Q: The target is an AraC effector-binding domain-containing protein from Bacillaceae: MSNGKLTISKPQIVELDEIKLAGRSCSTTMEQKDVKIPNMVEAFHVGDIQNISNRINAPSSYGMYIDPPNWDPDKDEFTWVAAVEVSSLEELPLGLEGKVIPAGRYASLRYNPVEHKELEPYSYLYRWIKESGYEQVGDFGFEYYEPFAGVNTEYTLYFPIK

The starting design is a 77-residue minibinder: QKRRYIRYTFFGGFYVFSAERFDRYYAKLEQILREARDSGEDVDIDDLVDEYAASGDDRYMFIFIYALLKLEREEEQ

Predicted structure:
């Protein structure tokens, strides 16, 4: 009986099939992210999302970070993507990009920013992966929303592992 | 390829710092908490808050909370 308690959800290891995404991306420095990312995310959810006719699994959506090779967070940009799942990447609306979450093994953590506010989910999942004998891999991770509702959205955090 | 950086959230934003530094801070805090438990001494929260304040880095707060939660889960096993 742990529903609604202030206890932390346990991370899980899951195998995912490939996920095709259509979305808008924002390249930003760490200094500029708090202006640029929210502006892009709002534009996507307010406008772009309605033009994605081959969207599947609504109302779910995704937030994804992508880091460049040898990323120096003090100097280099990273990318944030706001996206929804689509059946095909072949005919995207103008201004939107296709992205792919690769099939494979992931660690996941369900996180509610209102109920779990004393826990920082990214570092928690990072440590859990190491202590479980897995290795976090890749230069990306993502948040899964059902649905996105702003900064208080409950989400599932995913990191690729091996 | 070794992970060089981790993300964390503070008050509505993402921040990053070195994975090596995070691992060292986590291990040090965990050691302090385990040594206090093994000796039967209470952890003095004011001393930990003072060390956090002296660090000048708000990111230490989440590392402390994480270490405490992990140790609590180990006691429940």

How does it sit?

A: All structures and binding effects here are computed, not measured. The binder's two strands lie against target residues including Lys33, Trp71, Trp80 and Tyr122, and its Arg7 forms a salt bridge with the target's Asp67. Its first and third helices cover the target's stretch from Glu118 to Glu131, which is mostly helical.

Q: What does Y5W/E72K do to the binder?

A: This design is predicted to bind much better and becomes the parent for further swaps. On the first strand, Trp5 keeps tyrosine's contact with the target's Pro73 and adds a hydrogen bond to the backbone of Trp71. On the third helix, Lys72 pairs with the target's Glu131, where glutamate had no lasting partner. Both plausibly contribute, though the pose also shifts.

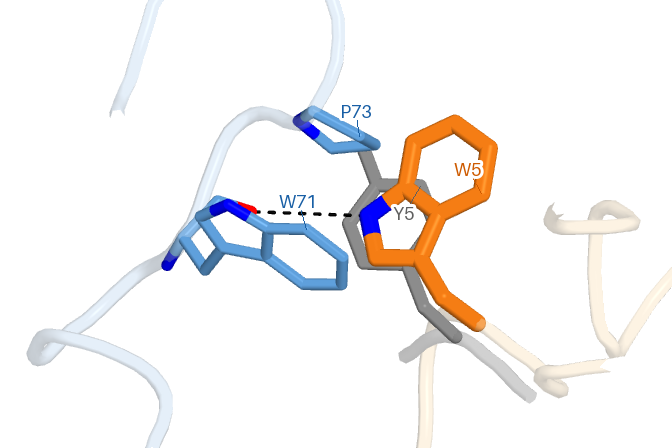
Y5W beside the target's Trp71 and Pro73, with the old side chain gray, the new one orange and target residues blue. The close-ups each come from a single predicted structure, whose polar contacts are dashed; the text goes by what most predictions agree on, which may be fewer bonds.

Q: What about I6A/F22A?

A: It is expected to hurt greatly. The parent's Ile6 and first-helix Phe22 both rest on the target's Ser123 and Tyr126, with Phe22 also reaching Arg127. With alanines, no reliable pose emerges, perhaps because so much nonpolar surface is gone.

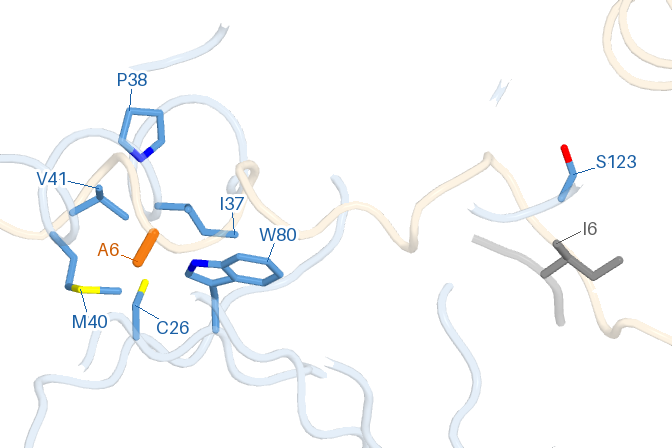
I6A laid onto the parent's pose, with target residues including Trp80 and Ser123.

Q: And D23E/L71Q?

A: The prediction is much worse binding. On the first helix, Glu23 retains aspartate's links to the target's Tyr126 and Arg127 but loses the salt bridge to Lys130. On the third, Leu71 sits against the target's Leu6 and Tyr124, which polar Gln71 only grazes. Either loss could matter.

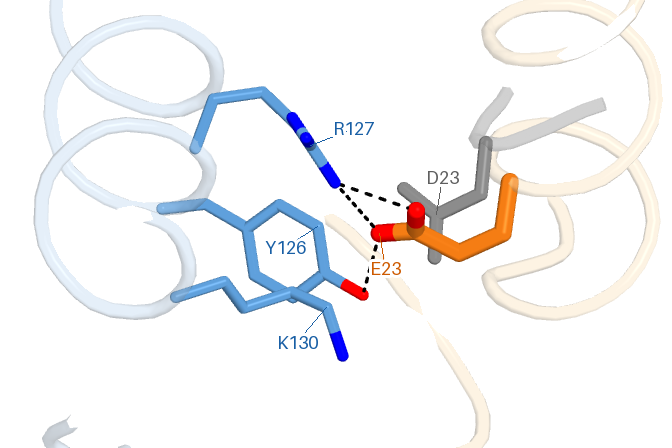
D23E with the target's Tyr126, Arg127 and Lys130.

Q: How does F14M/L68Q fare?

A: It is expected to enhance affinity, so the parent now carries these swaps along with Y5W/E72K. On the second strand, Met14 preserves phenylalanine's contacts with the target's Lys33, Trp80 and Tyr122. On the third helix, Gln68 stays against the target's Tyr124 and trades leucine's contact with Arg127 for a hydrogen bond to Ser123. That bond may help, but the swaps' effects cannot be separated.

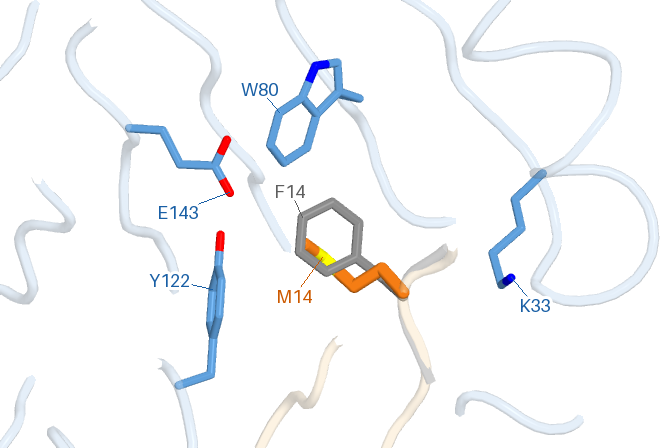
F14M among the target's Lys33, Trp80, Tyr122 and Glu143.

Q: What happens with Y8M/F10L, on the first strand?

A: It is predicted to bind worse, so the parent stays. Met8 keeps tyrosine's contact with the target's Glu120 and adds Ser123, while position 10 has no persistent target contact either way. Elsewhere, the binder's Met14 leaves the target's Tyr122 and its Tyr15 leaves Lys33, suggesting an indirect effect on how the strands sit.

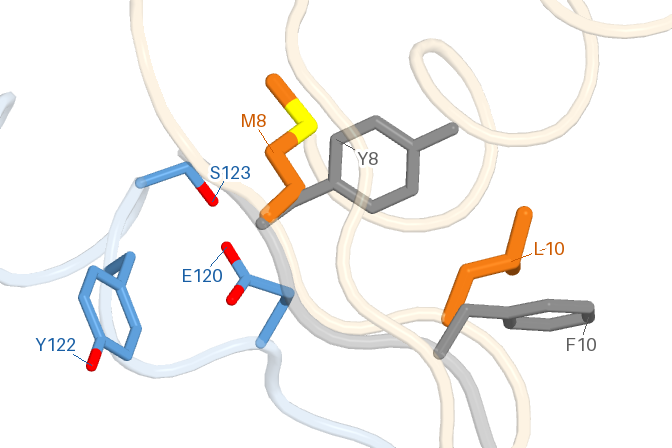
Y8M/F10L with the target's Glu120, Tyr122 and Ser123.

Q: What comes of K2E/L71H?

A: The pair is predicted to be harmless, but with no clear gain it is not kept. Position 2, in a loop, engages the target in neither form. His71 keeps leucine's contacts with the target's Ile8 and Tyr124 and exchanges Leu6 for Leu119, so its ring seems an adequate substitute.

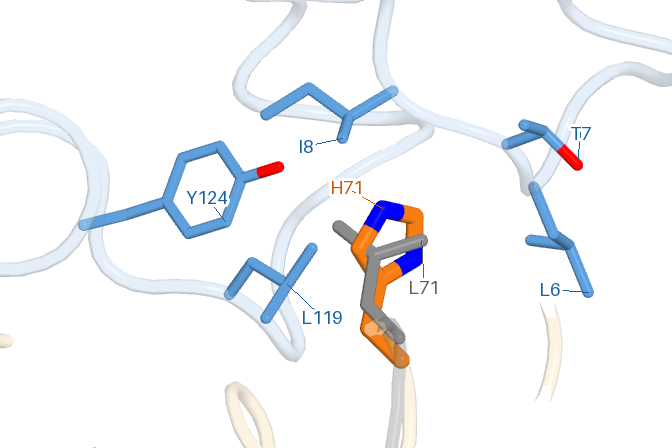
L71H among the target's Leu6, Ile8, Leu119 and Tyr124.

Q: And M14N/E74F?

A: These swaps are expected to reduce affinity sharply. Asn14 keeps the backbone hydrogen bond to the target's Lys33 but loses Trp80 and Tyr122, aromatics that probably suit a longer, nonpolar side chain. Near the binder's end, Glu74 only brushes the target's Leu6, and Phe74 finds no stable partner.

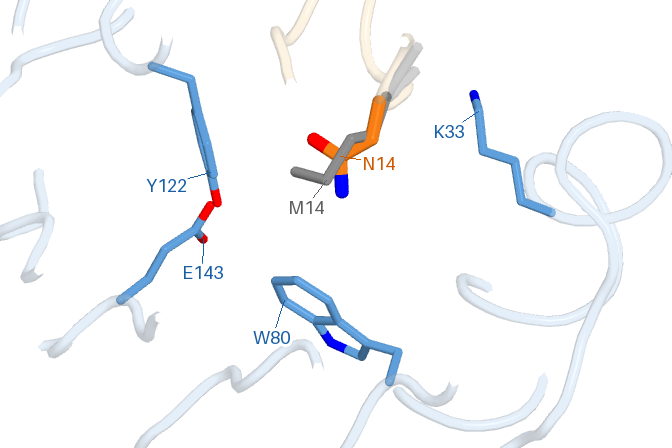
M14N with the target's Lys33, Trp80 and Tyr122.

Q: What does R7I/A67H do?

A: It is predicted to be very harmful. Ile7 still meets the target's Tyr65, Trp71 and Tyr122 but has no charge to pair with Asp67. The binder's His67 bonds to the backbone of the target's Glu118, whereas alanine touches Leu119, and its Arg3 loses its contacts. The missing salt bridge is one likely cost.

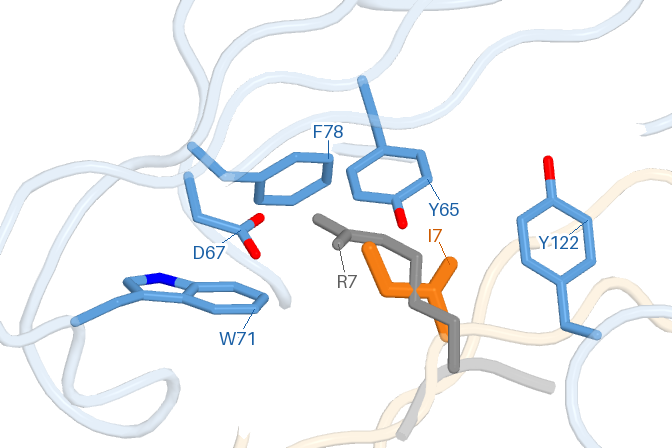
R7I with the target's Tyr65, Asp67, Trp71 and Tyr122.

Q: How about R3I/I6H?

A: Binding is predicted to be far worse. The parent's loop residue Arg3 lies along the target's Tyr126 and Gln136 and hydrogen-bonds to the backbone of Gly138, while its Ile6 also touches Tyr126. Both swaps may disturb that patch, but the new pose is too uncertain to say.

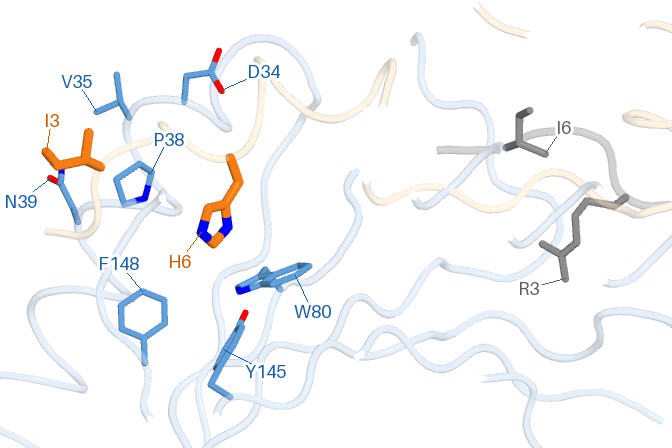
R3I/I6H laid onto the parent's pose, with target residues including Pro38, Trp80 and Tyr145.

Q: What is the result of L71W/K72Y?

A: It is expected to hurt. Trp71 gives up leucine's contacts with the target's Ile8 and Tyr124 and lies against Met1, Gly4 and Leu6. Tyr72 loses the salt bridge to the target's Glu131, instead hydrogen-bonding to Glu118 and touching nearby nonpolar residues. The new contacts apparently do not repay the lost ones.

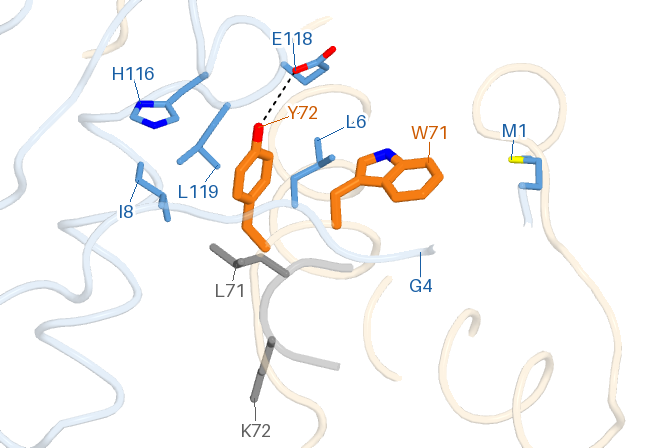
L71W/K72Y with target residues including Met1, Leu6, Ile8, Glu118 and Leu119.

Q: And I6F/F22T?

A: This design is predicted to bind much worse, with no dependable pose. It enlarges one binder residue touching the target's Tyr126 and shrinks another. As with the alanines, both positions change together, so neither can be singled out.

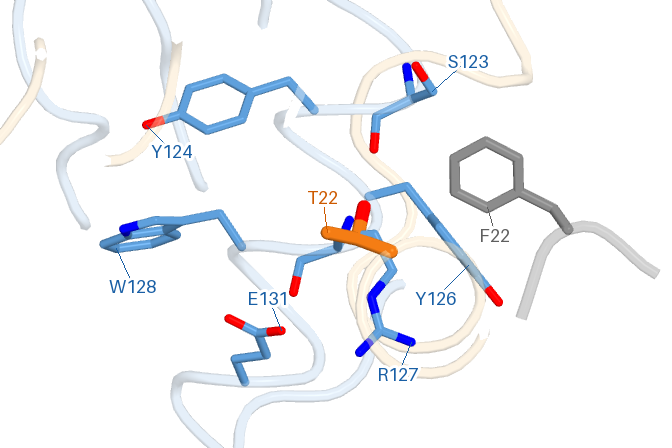
F22T laid onto the parent's pose, near the target's Ser123, Tyr126 and Arg127.

Q: What about R7K/M14F?

A: A large drop in affinity is expected. Lys7 keeps the salt bridge to the target's Asp67 but trades Tyr122 for Phe78, and the restored Phe14 retains methionine's partners. Such modest contact changes do not readily explain a loss this size.

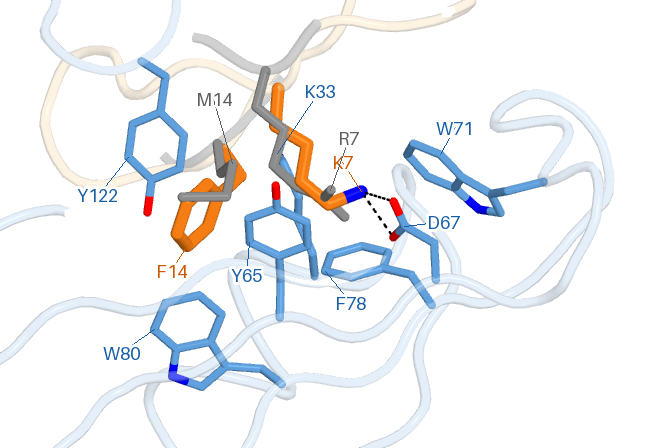
R7K/M14F with target residues including Lys33, Asp67, Phe78, Trp80 and Tyr122.

Q: How does Y15E/Q68E compare with the parent?

A: It is predicted to be harmful. On the second strand, Glu15 turns tyrosine's contact with the target's Lys33 into a salt bridge, but brings its negative charge close to Asp34. Glu68 stays on the target's Tyr124 and loses the hydrogen bond to Ser123, perhaps because it lacks glutamine's amide donor.

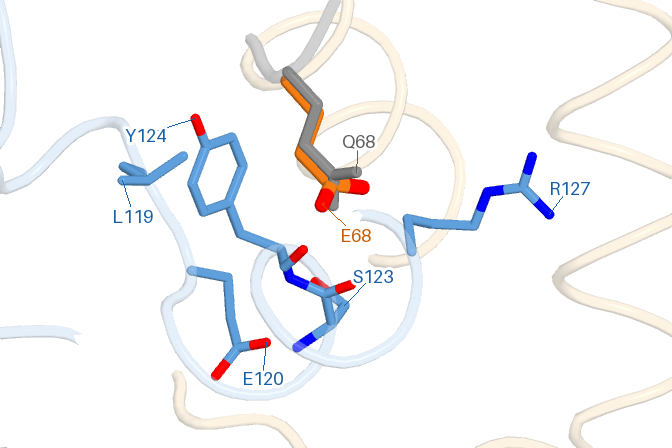
Q68E near the target's Glu120, Ser123 and Tyr124.

Q: And F64Y/L71I, both on the third helix?

A: They are expected to reduce affinity. Tyr64 touches the target's Glu120 just as phenylalanine does. Ile71 keeps the target's Leu6 and gains Leu119 but loses Ile8 and Tyr124, so branching nearer the backbone may fit this patch less well.

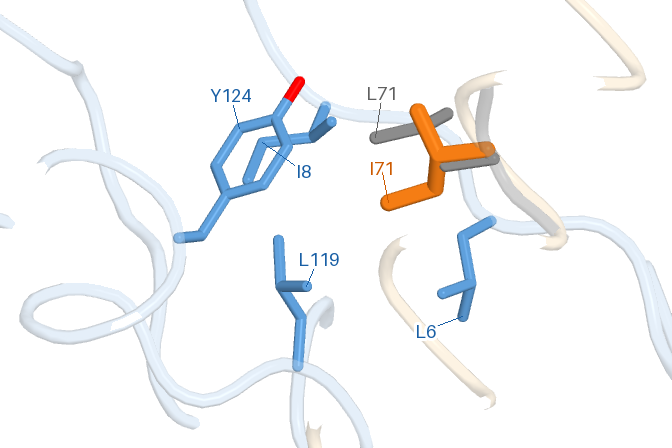
L71I among the target's Leu6, Ile8, Leu119 and Tyr124.

Q: What does R7K/V16P give?

A: Far worse binding is predicted. Lys7 keeps all of arginine's partners, and Pro16 adds the target's Met30 to valine's Trp71 and Pro73. However, the binder's Thr9 loses a hydrogen bond to the target's Glu120. Proline lacks a backbone NH and may distort the second strand, though lysine could also be responsible.

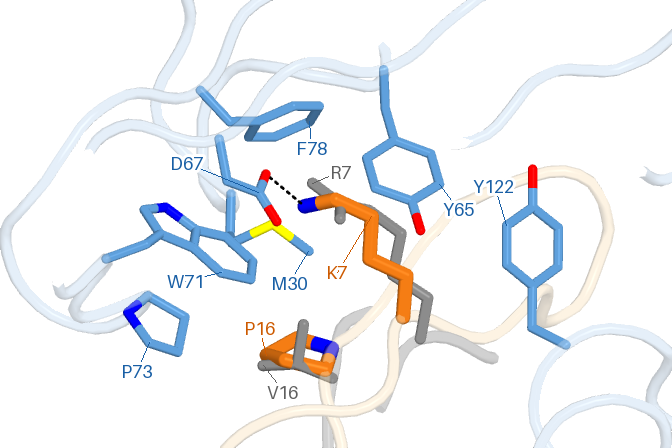
R7K/V16P with target residues including Met30, Asp67, Trp71 and Pro73.

Q: What about R3Q/R7K?

A: The pair is expected to hurt. Gln3 holds none of arginine's contacts with the target's Tyr126, Gln136 and Gly138. Lys7 again pairs with the target's Asp67, yet every design carrying it falls behind. Arginine's flat, charged group may suit the surrounding aromatics better, although lysine never appears without a second swap.

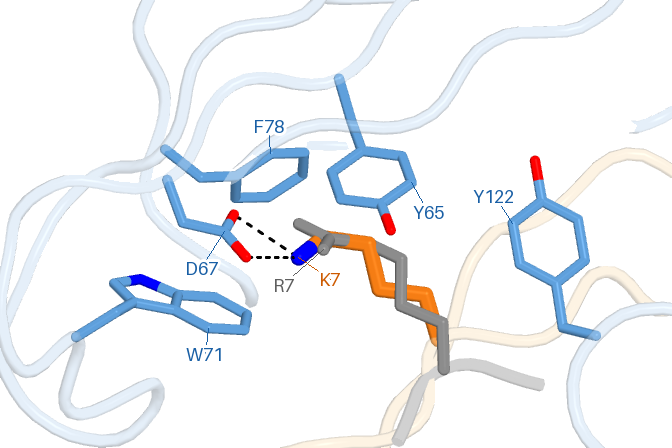
R7K with the target's Tyr65, Asp67, Trp71, Phe78 and Tyr122.

Q: How does Y26W/L71F do?

A: It is predicted to bind worse. On the first helix, Trp26 still lies against the target's Arg127 but loses tyrosine's hydrogen bond to Glu131. Phe71 keeps leucine's partners and adds the target's Leu119, which the binder's Ala67 no longer touches. The missing hydroxyl at position 26 is a plausible cause.

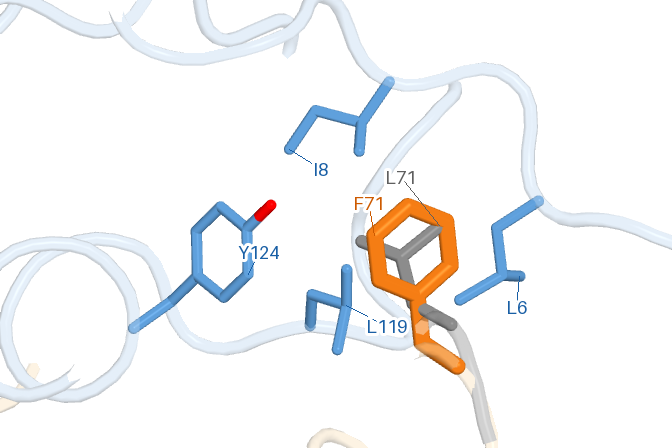
L71F among the target's Leu6, Ile8, Leu119 and Tyr124.

Q: And F22W/D23F?

A: These swaps are predicted to be very harmful, and the model settles on no trustworthy pose. Phenylalanine cannot reproduce Asp23's hydrogen bond to the target's Tyr126 or its salt bridges with Arg127 and Lys130. Tryptophan may also crowd the site that Phe22 occupies.

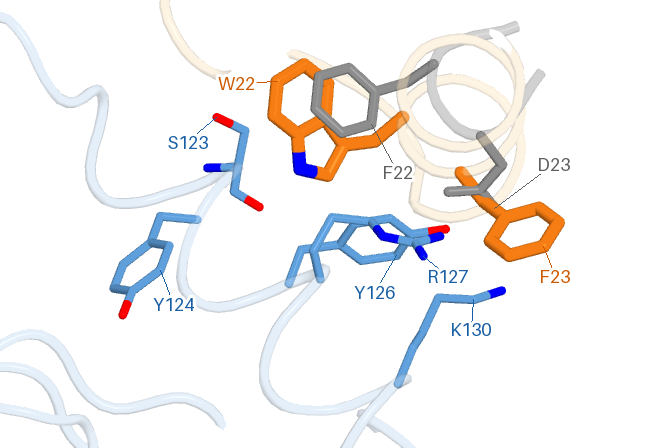
F22W/D23F laid onto the parent's pose, near the target's Ser123, Tyr126, Arg127 and Lys130.

Q: What happens with A19N/D23E?

A: It is expected to reduce affinity greatly, leaving the pose uncertain. The parent's Ala19, on the first helix, only skims the target's Tyr126, and asparagine may not fit there. Both designs with Glu23 fare poorly, hinting that aspartate's length matters as well as its charge, though each includes another swap.

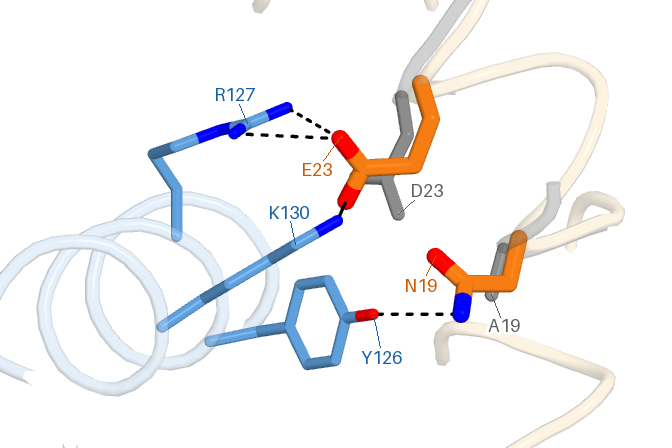
A19N/D23E with the target's Tyr126, Arg127 and Lys130.

Q: Which design is best overall?

A: The one carrying Y5W/F14M/L68Q/E72K, which has a confidently modelled interface and is predicted to bind much better than the start.

Its sequence is: QKRRWIRYTFFGGMYVFSAERFDRYYAKLEQILREARDSGEDVDIDDLVDEYAASGDDRYMFIFIYAQLKLKREEEQ

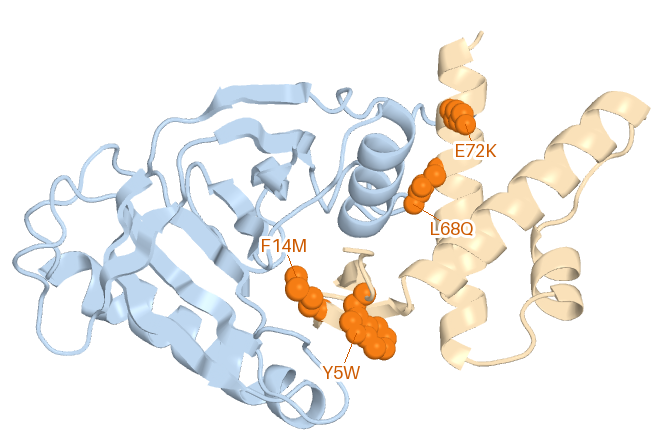
The final complex, with the target pale blue, the binder pale orange and side chains that differ from the start as orange spheres.

Q: What does this target want from a binder?

A: With swaps always paired, the lessons for single positions are inferences. On the strands, the predictions favor Trp5 beside the target's Trp71 and Pro73, Arg7 between its aromatics and Asp67, and a long nonpolar residue such as Met14 against its Trp80 and Tyr122.

Around the target's Tyr126, they favor the binder's Arg3, the nonpolar Ile6 and Phe22, and a short acid, Asp23, facing the target's Arg127 and Lys130. They also favor the binder's Tyr26 and Lys72 as partners for the target's Glu131, a neutral amide at 68 for its Ser123, and leucine at 71, with histidine tolerated, for its Ile8 and Tyr124.

The predictions argue against changing binder positions 6 and 22 together, replacing Arg3, Arg7 or Asp23, or putting asparagine at 14 or proline at 16. Even conservative swaps, such as lysine for arginine or glutamate for aspartate, appear here only in designs predicted to bind worse.